A methionine on one helix of the UspA domain-containing protein from Endozoicomonas montiporae sits in the middle of this site, with phenylalanines of the starting binder gathered around it. To one side lies a patch of alanines and valines, and to the other a run of charged side chains.

Target sequence: MIPEITNIVYATDLQAGSRPAFRMAVRLALSNNARLFFMTVIEDSNEYARRHVSLAVTDKMLKEMETESVDRLQDKMVKRLERFIEEEMEQGVEFPQGKPELHVIEGAHAEQAIIGFADRVDADLIVMGKRRKHGMDKLLVGSVANKVLKASHIPVLIVPLI

Starting minibinder, 70 residues: PNYFEEAAEGPNYFLYFLLYLRDVIRERARSGAGSLRLTREQARRVFDEFMAEVDRAEAREFGPDAAAAQ

Computed backbone of the complex, before any changes:
């Protein structure tokens, strides 16, 4: 039996040049009448940095600001999604399963957060972009995509970015 | 340091805010401030200023002209 694609996760780093992967994820969601989940990961790397400021601000103040920064990131994702829809799919394009859900996930390891989220929403497909890296900044983003490919039991579509 | 540009390029606003705040605290210490502890209002102001600078950097990176270059 040919499998259905009902739930699609698009994992993005929100950097410039992600448009091709975004377009592919949206196309697949529309073509398959699927739910689309946009997500990004905030890697938890803050223990060292928190130690440096702990004498000046309380953990409570830091958590309030952290929550606000996550809310701001959610707003950024919404604005970018709305802009992409306006620019690419004029004339009131509708998602049959409703507007894409937007999720910001905190985690120590981006690949684990992506796969864990995909499992939670019963994703049938993960869509990610992969950048060609230059110089010493090799594979930082590509490393996440490669780790997801190695660890995922869910099909992964890698969209080349330029 | 380019905390604002680094924050604008990716999703990790809070990490770069902490690094920015660390440098604010260090400057207060060097300037002879009586206490390094910030009031809630002072901390809020530092955070709001940081996020405003990130917004300006994001506008340069992801504004209409930047999006058209994709």

Every structure and binding outcome described here is computed, and none is measured. The binder meets the target mainly through its second and third helices. Each candidate is made from the parent, the best design so far, and compared with it. Substitutions are always in the binder.

The first candidate changes phenylalanine 17 to tyrosine, isoleucine 25 to leucine, arginine 40 to isoleucine and proline 64 to serine. Phe17 rests on target Met65, Ile25 on target Val53 and Ala56, and Arg40 on target Met61 while pairing with Glu64. Pro64 grazes target Arg83. The candidate is predicted to bind worse. The nonpolar contacts persist but the salt bridge goes, which is one possible cost.

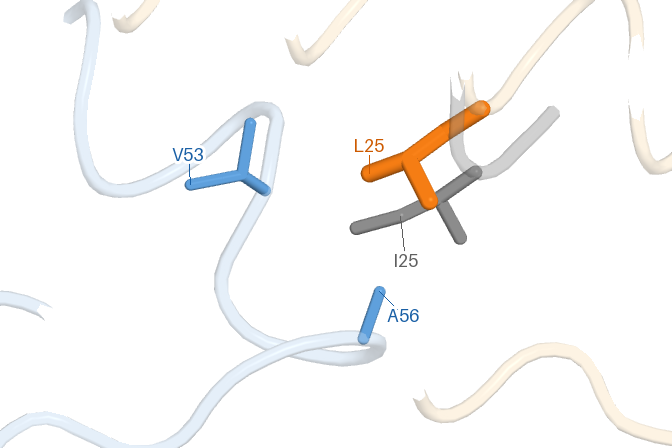
Isoleucine 25 to leucine, with the old side chain gray, the new one orange, and target Val53 and Ala56 blue. Here and below, any dashes link polar atoms that lie close in one sampled model; the text follows the consensus of the predictions, so the two can differ.

Next come leucine 21 to isoleucine and arginine 37 to tyrosine. Leu21 spans target Val53 and Val57, while Arg37, in a loop, skims target Leu55 and Ala56. The pair is predicted to impair binding. Tyr37 settles against those same neighbors, but Ile21 loses target Val57, suggesting that a side chain branched nearer the backbone fits this patch less well.

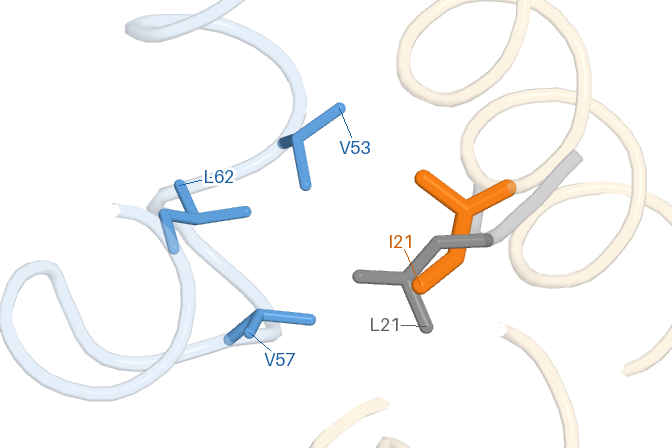
Leucine 21 to isoleucine, beside target Val53, Val57 and Leu62.

Arginine 22 to isoleucine is paired with methionine 51 to tyrosine. Arg22 lies against target His52, and Met51 against target Arg72. This candidate is expected to be a stronger binder and becomes the parent. Ile22 covers target Ala49 and Val53 as well as His52, while Tyr51 keeps target Arg72 and hydrogen bonds to Ser69. A nonpolar side chain plausibly suits the small hydrophobic residues, and a hydroxyl the serine, but neither substitution is tested alone.

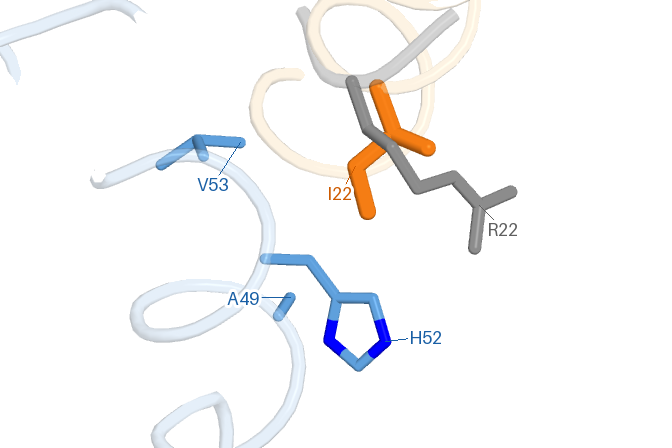
Arginine 22 to isoleucine, with target Ala49, His52 and Val53.

Leucine 38 to methionine and glutamine 70 to asparagine both fall outside the helices. Leu38 shares a backbone hydrogen bond with target Ala56, and Gln70 leans on target Arg19. Predicted binding is about the same, so the parent stays. Met38 keeps the bond, which needs no particular side chain, and adds packing on target Ala56, while Asn70 hardly reaches the arginine.

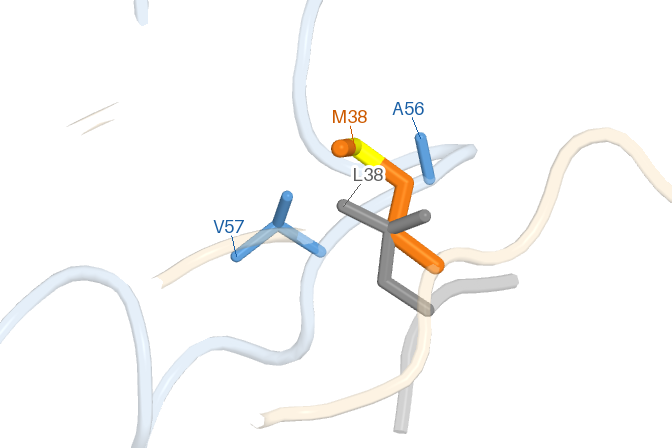
Leucine 38 to methionine, near target Ala56 and Val57.

Another candidate takes leucine 21 to tyrosine and phenylalanine 47 to arginine. Leu21 sits on the target's valine pair, and Phe47 on target Met65 and Glu68. By the model, it is far less likely to bind. Tyr21 still meets the valines, but binder Ile25 loses target Val53. Arg47 leaves the methionine and pairs with target Glu68, which loses its bridge to binder Arg44. Crowding and lost nonpolar cover may both contribute.

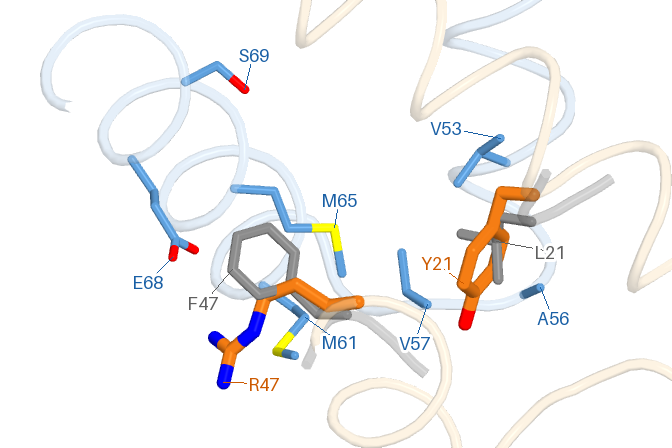
Leucine 21 to tyrosine and phenylalanine 47 to arginine, with target residues including Val53, Val57, Met65 and Glu68.

Phenylalanine 17 to methionine, phenylalanine 47 to glutamine, tyrosine 51 to lysine and aspartate 55 to threonine come together. Both phenylalanines touch target Met65, Tyr51 meets target Ser69 and Arg72, and Asp55 pairs with that arginine. The set is computed to be roughly neutral and is not kept. Met17 and Gln47 stay on the methionine, and Lys51 bridges to target Glu68, perhaps offsetting the salt bridge that Thr55 cannot make.

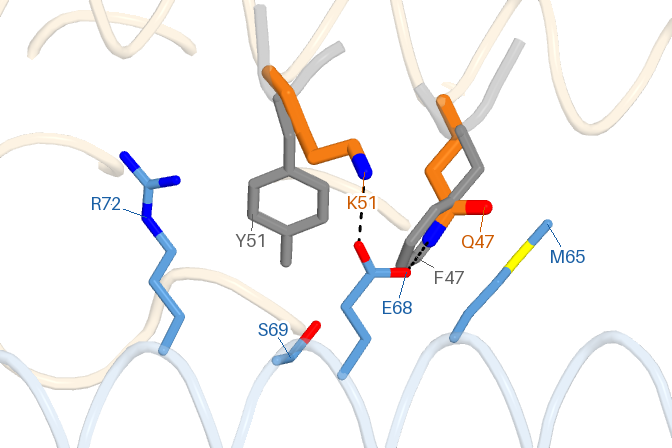
Phenylalanine 47 to glutamine and tyrosine 51 to lysine, facing target Met65, Glu68, Ser69 and Arg72.

The next set is leucine 18 to phenylalanine, leucine 36 to glutamate, arginine 40 to methionine and alanine 68 to glycine. Leu18 nestles among target Asn46, Ala49, Arg50 and Val53, and Arg40 pairs with target Glu64. The others make little contact. A much weaker binder is expected. Phe18 reaches target Ser45 and Leu62, but binder Phe14, Leu21 and Ile25 all lose packing, as though the ring props the helix away. Met40 also gives up the salt bridge.

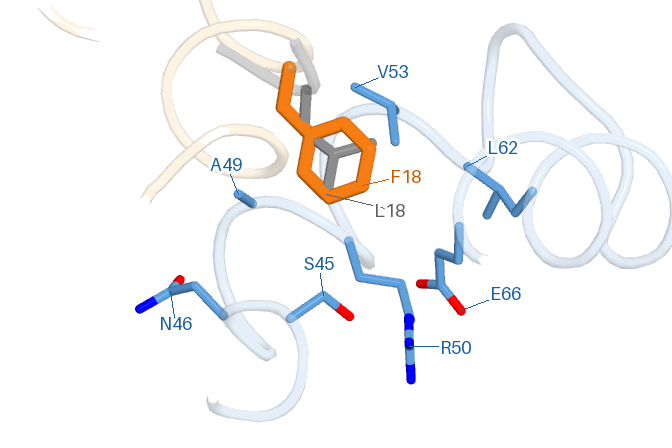
Leucine 18 to phenylalanine, among target residues including Ala49, Arg50, Val53 and Leu62.

Tyrosine 51 to phenylalanine is combined with glutamate 58 to arginine, phenylalanine 62 to alanine and alanine 68 to glutamate. Tyr51 bonds to target Ser69, Glu58 pairs with target Lys76, Phe62 lies on target Ala16 and Arg80, and Ala68 has no steady partner. The combination is computed to be highly unfavorable. Glu68 of the binder gains target Arg19, but the hydrogen bond and the packing at position 62 vanish, and Arg58 faces the lysine with a like charge. Any of these costs could matter.

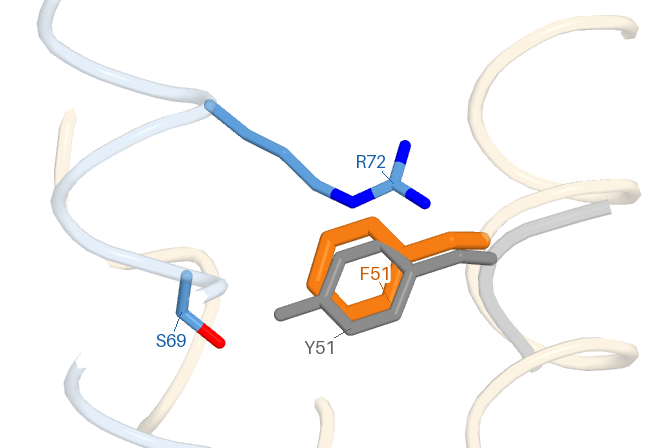
Tyrosine 51 to phenylalanine, beside target Ser69 and Arg72.

A further candidate changes proline 1 to glutamine, glutamate 9 to lysine, leucine 15 to histidine and arginine 40 to glutamate. Pro1 is free of the target, Glu9 brushes target Gln15 and Arg80, and Leu15 brushes target Asn46. Arg40 touches target Met61 and pairs with Glu64, but also lies near target Lys60. The candidate is predicted to bind far better and becomes the parent. Glu40 keeps target Met61, while the other new residues make little or no contact. Relief of repulsion from the lysine may help, although isoleucine and methionine also removed that charge in losing candidates. The contacts do not explain so large a gain.

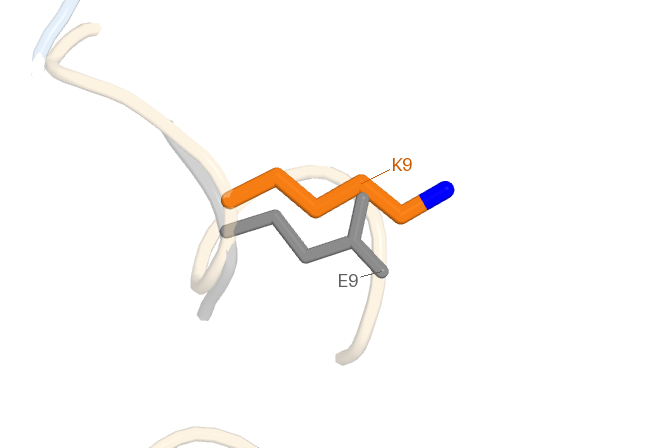
Glutamate 9 to lysine, with no target residue near enough to be drawn.

Proline 11 to alanine, phenylalanine 14 to tyrosine, leucine 18 to valine and glutamate 58 to asparagine follow. Pro11 touches target Asp13 and Leu73, and Phe14 sits among target Leu62, Met65, Glu66 and Ser69. Leu18 covers target Ala49 and Val53, and Glu58 pairs with target Lys76. These substitutions are predicted to impair binding severely. Ala11 and Tyr14 gain hydrogen bonds, but Tyr14 loses target Leu62, Val18 loses target Val53, and the salt bridge goes. The new bonds apparently cannot repay those losses.

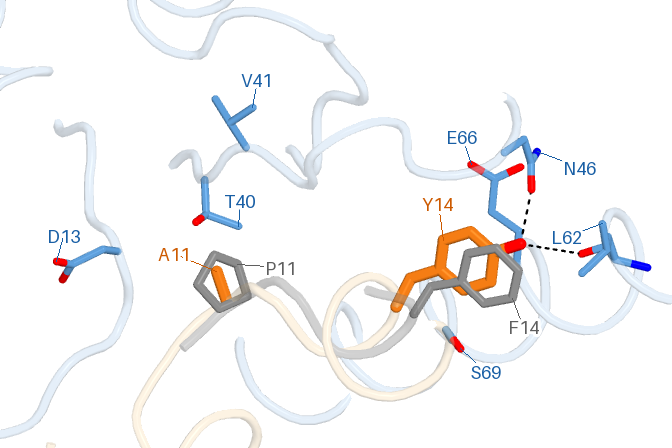
Phenylalanine 14 to tyrosine and proline 11 to alanine, with target residues including Asp13, Asn46, Leu62 and Glu66.

Isoleucine 25 to leucine returns, now with glycine 63 to aspartate. Ile25 contacts target Val53 and Ala56, and Gly63 makes a backbone hydrogen bond to target Arg83. The result is expected to be a weaker binder. Leu25 keeps its partners, but Asp63 loses the bond, and binder Leu18 and Leu21 each lose hold of a valine. The loop may need glycine's backbone freedom.

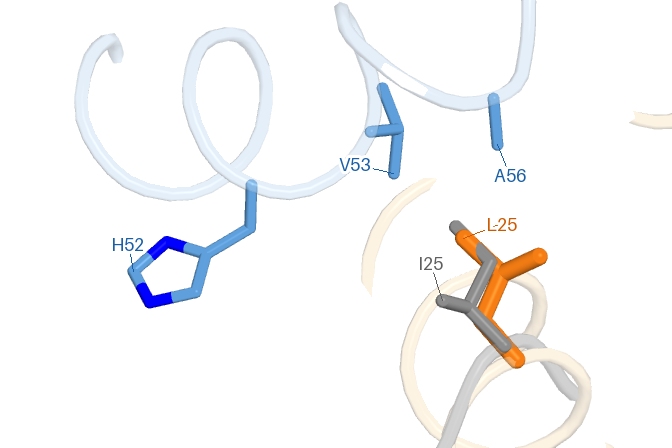
Isoleucine 25 to leucine, with target His52, Val53 and Ala56.

Alanine 8 to proline, glutamate 40 to asparagine, aspartate 55 to asparagine and glutamine 70 to isoleucine form the next candidate. Ala8 has a backbone hydrogen bond to target Lys76, and the others meet target Met61, Arg72 and Arg19, respectively. By the model it is about as likely to bind, and the parent stands. Those contacts fade, while Ile70 moves in among target Phe22, Phe38 and Phe84. These look like core residues, so the altered pose deserves caution.

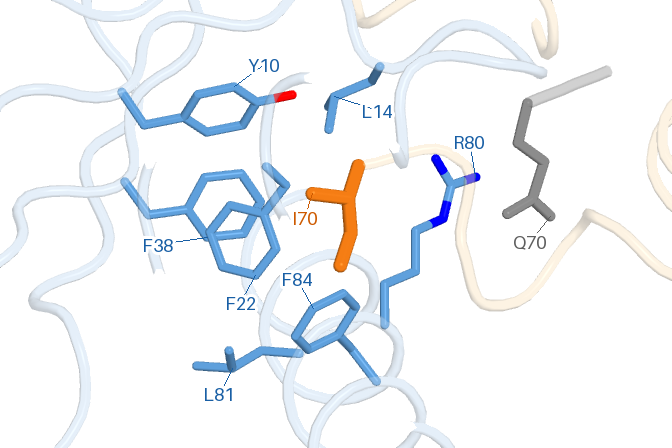
Glutamine 70 to isoleucine, with the old binder laid onto the new pose, near target residues including Tyr10, Phe22, Phe38 and Phe84.

Alanine 7 to leucine accompanies phenylalanine 17 to methionine. Ala7 only grazes target Lys76, while Phe17 rests on target Met65. The pair is computed to be unfavorable. Leu7 adds little, Met17 has no steady contact, and binder Leu21 loses target Val57. Methionine did hold target Met65 in the earlier neutral candidate, so the ring may simply be the more dependable way to reach it.

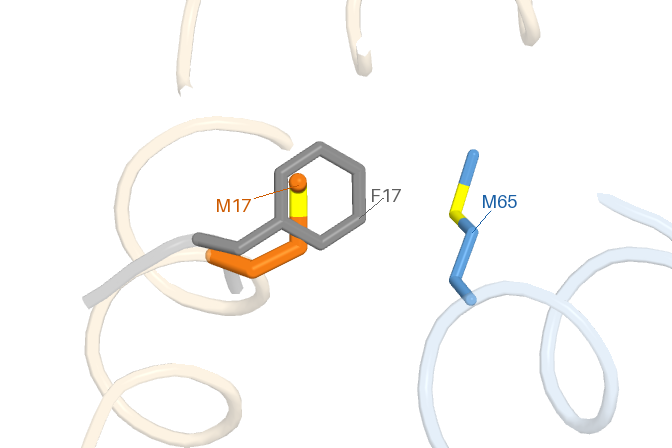
Phenylalanine 17 to methionine, opposite target Met65.

Tyrosine 13 to alanine comes with aspartate 23 to glutamate, phenylalanine 62 to tyrosine and alanine 69 to leucine. Tyr13 lies on target Arg72 and Leu73, and Asp23 has no steady partner. Phe62 meets target Ala16, Arg80 and Arg83, and Ala69 shares a backbone bond with target Gly17. This candidate is predicted to bind worse. Ala13 loses contact, Leu69 loses the bond, and Tyr62 trades the arginines for hydrogen bonds to the backbone of target Leu14 and Ala16. Lost aromatic packing is a plausible cause.

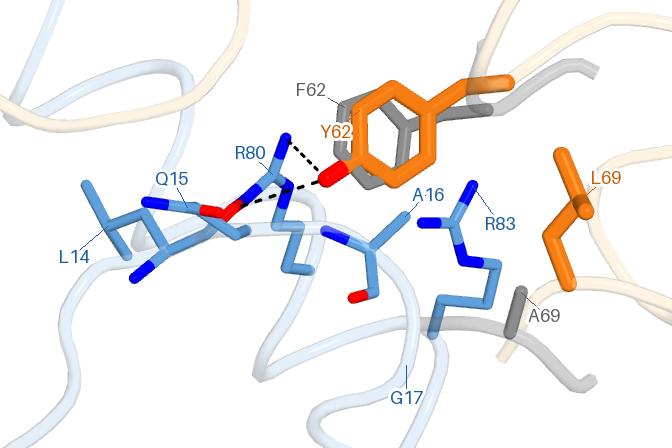
Phenylalanine 62 to tyrosine and alanine 69 to leucine, by target Leu14 through Gly17, Arg80 and Arg83.

Histidine 15 to phenylalanine and glutamate 61 to arginine alter the rim, where His15 skims target Asn46 and Glu61 rests on target Ala16. The model makes this candidate much less likely to bind. Phe15 closes on the asparagine, Arg61 eases off the alanine, and binder Gly10 loses its backbone bond to target Lys76. Added positive charge near a basic surface may hurt, but these modest shifts leave the size of the drop unexplained.

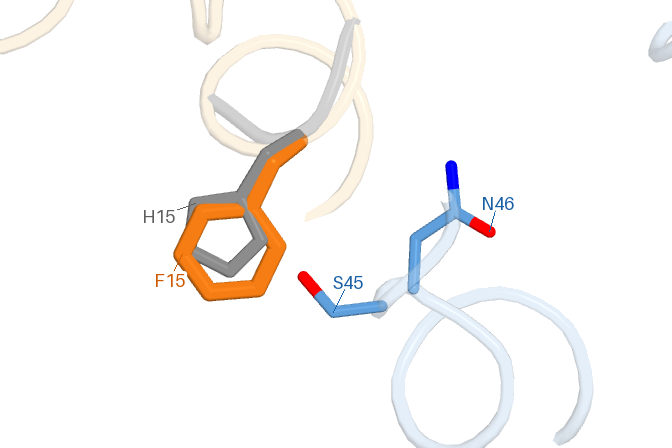
Histidine 15 to phenylalanine, beside target Ser45 and Asn46.

Next are lysine 9 to leucine, alanine 43 to valine, tyrosine 51 to isoleucine and glycine 63 to aspartate. Lys9 and Ala43 make only glancing contacts, while Tyr51 and Gly63 hydrogen bond to target Ser69 and Arg83, respectively. Together they are predicted to impair binding. Val43 gains target Val57 and Met61, but both hydrogen bonds go, and binder Leu18 and Leu21 again lose valine contacts, which may outweigh that gain.

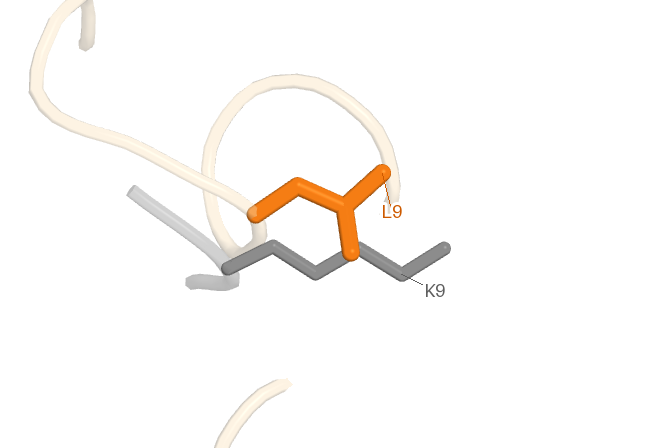
Lysine 9 to leucine, with no target residue within drawing distance.

Phenylalanine 14 to lysine is joined by phenylalanine 47 to methionine. Both rings border target Met65, and Phe14 also reaches target Leu62, Glu66 and Ser69. The candidate is expected to be a far weaker binder. Met47 keeps the old partners, whereas Lys14 leaves target Leu62 and Met65 and pairs with target Glu106. A salt bridge seems a poor replacement for that hydrophobic packing.

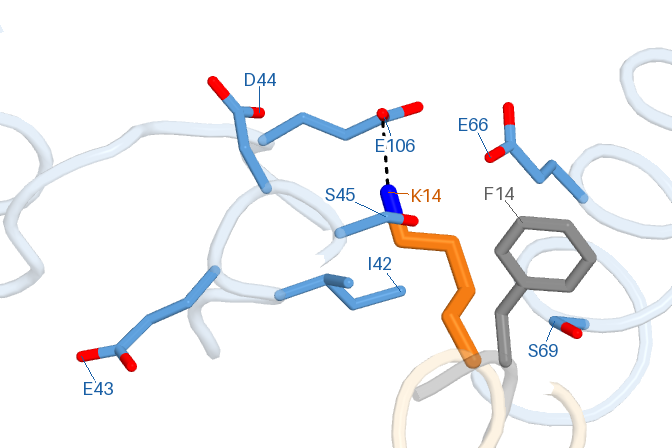
Phenylalanine 14 to lysine, with target residues including Ile42, Glu66, Ser69 and Glu106.

Glycine 10 to aspartate, tyrosine 13 to lysine, phenylalanine 14 to glutamate and phenylalanine 62 to leucine are made together. Gly10 bonds to target Lys76, while the rings cover the target around Leu73, Met65 and Ala16, respectively. The set is computed to be strongly unfavorable. Asp10 and Lys13 lose contact, and Leu62 scarcely reaches the target. Glu14 pairs with target Arg50 but sits close to target Glu66. Lost packing and charge repulsion probably combine.

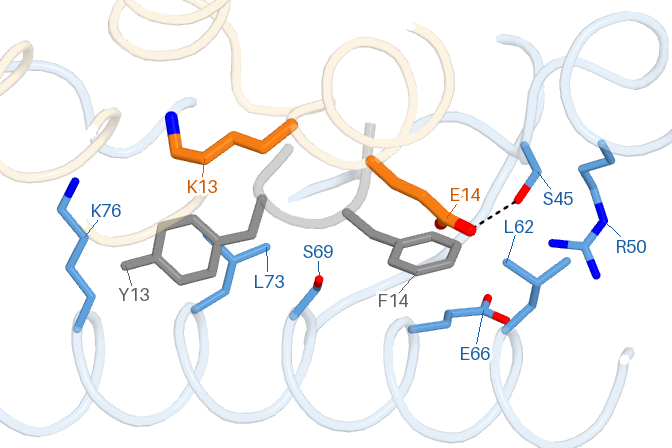
Phenylalanine 14 to glutamate and tyrosine 13 to lysine, with target residues including Arg50, Glu66, Leu73 and Lys76.

The best design overall carries arginine 22 to isoleucine and methionine 51 to tyrosine, together with proline 1 to glutamine, glutamate 9 to lysine, leucine 15 to histidine and arginine 40 to glutamate. It is predicted to bind far better than the start, and its interface is modelled with confidence.

Final sequence: QNYFEEAAKGPNYFHYFLLYLIDVIRERARSGAGSLRLTEEQARRVFDEFYAEVDRAEAREFGPDAAAAQ

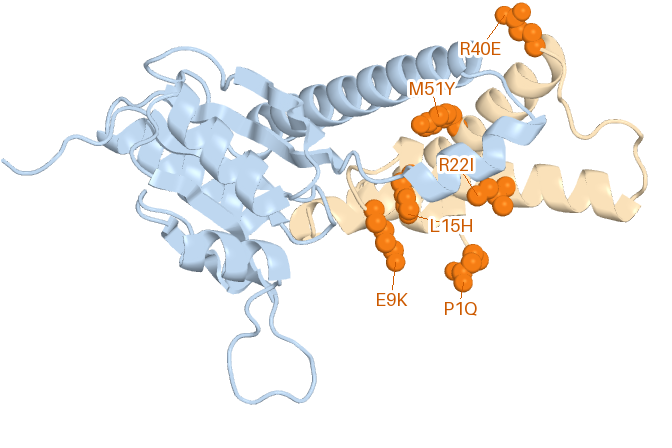
The final complex, with the target pale blue, the binder pale orange and the side chains that differ from the start as orange spheres.

The predictions favor a continuous nonpolar face on the binder's second helix. Phe14 and Phe17 flank target Met65, and Tyr13 covers target Arg72 and Leu73. Medium aliphatic side chains, binder Leu18, Leu21, Ile22 and Ile25, fit the target's patch of Ala49, Val53, Ala56 and Val57.

Along the third helix, the favored design places Glu40 on target Met61, Phe47 on target Met65, Tyr51 by target Ser69, Glu58 opposite target Lys76, and Phe62 on target Ala16 and Arg80. Binder positions 47, 51 and 55 tolerate at least one joint polar replacement, while Gly10 and Gly63 supply backbone hydrogen bonds from the loops.

Because every candidate combines substitutions, single positions are judged by inference. With that limit, the predictions argue against charge or a hydroxyl at binder position 14, reshaped side chains at 18, 21 and 25, loss of the acid at 58, and replacement of Phe62 or either loop glycine. They generally favor keeping the hydrophobic face seated over trading it for new polar contacts.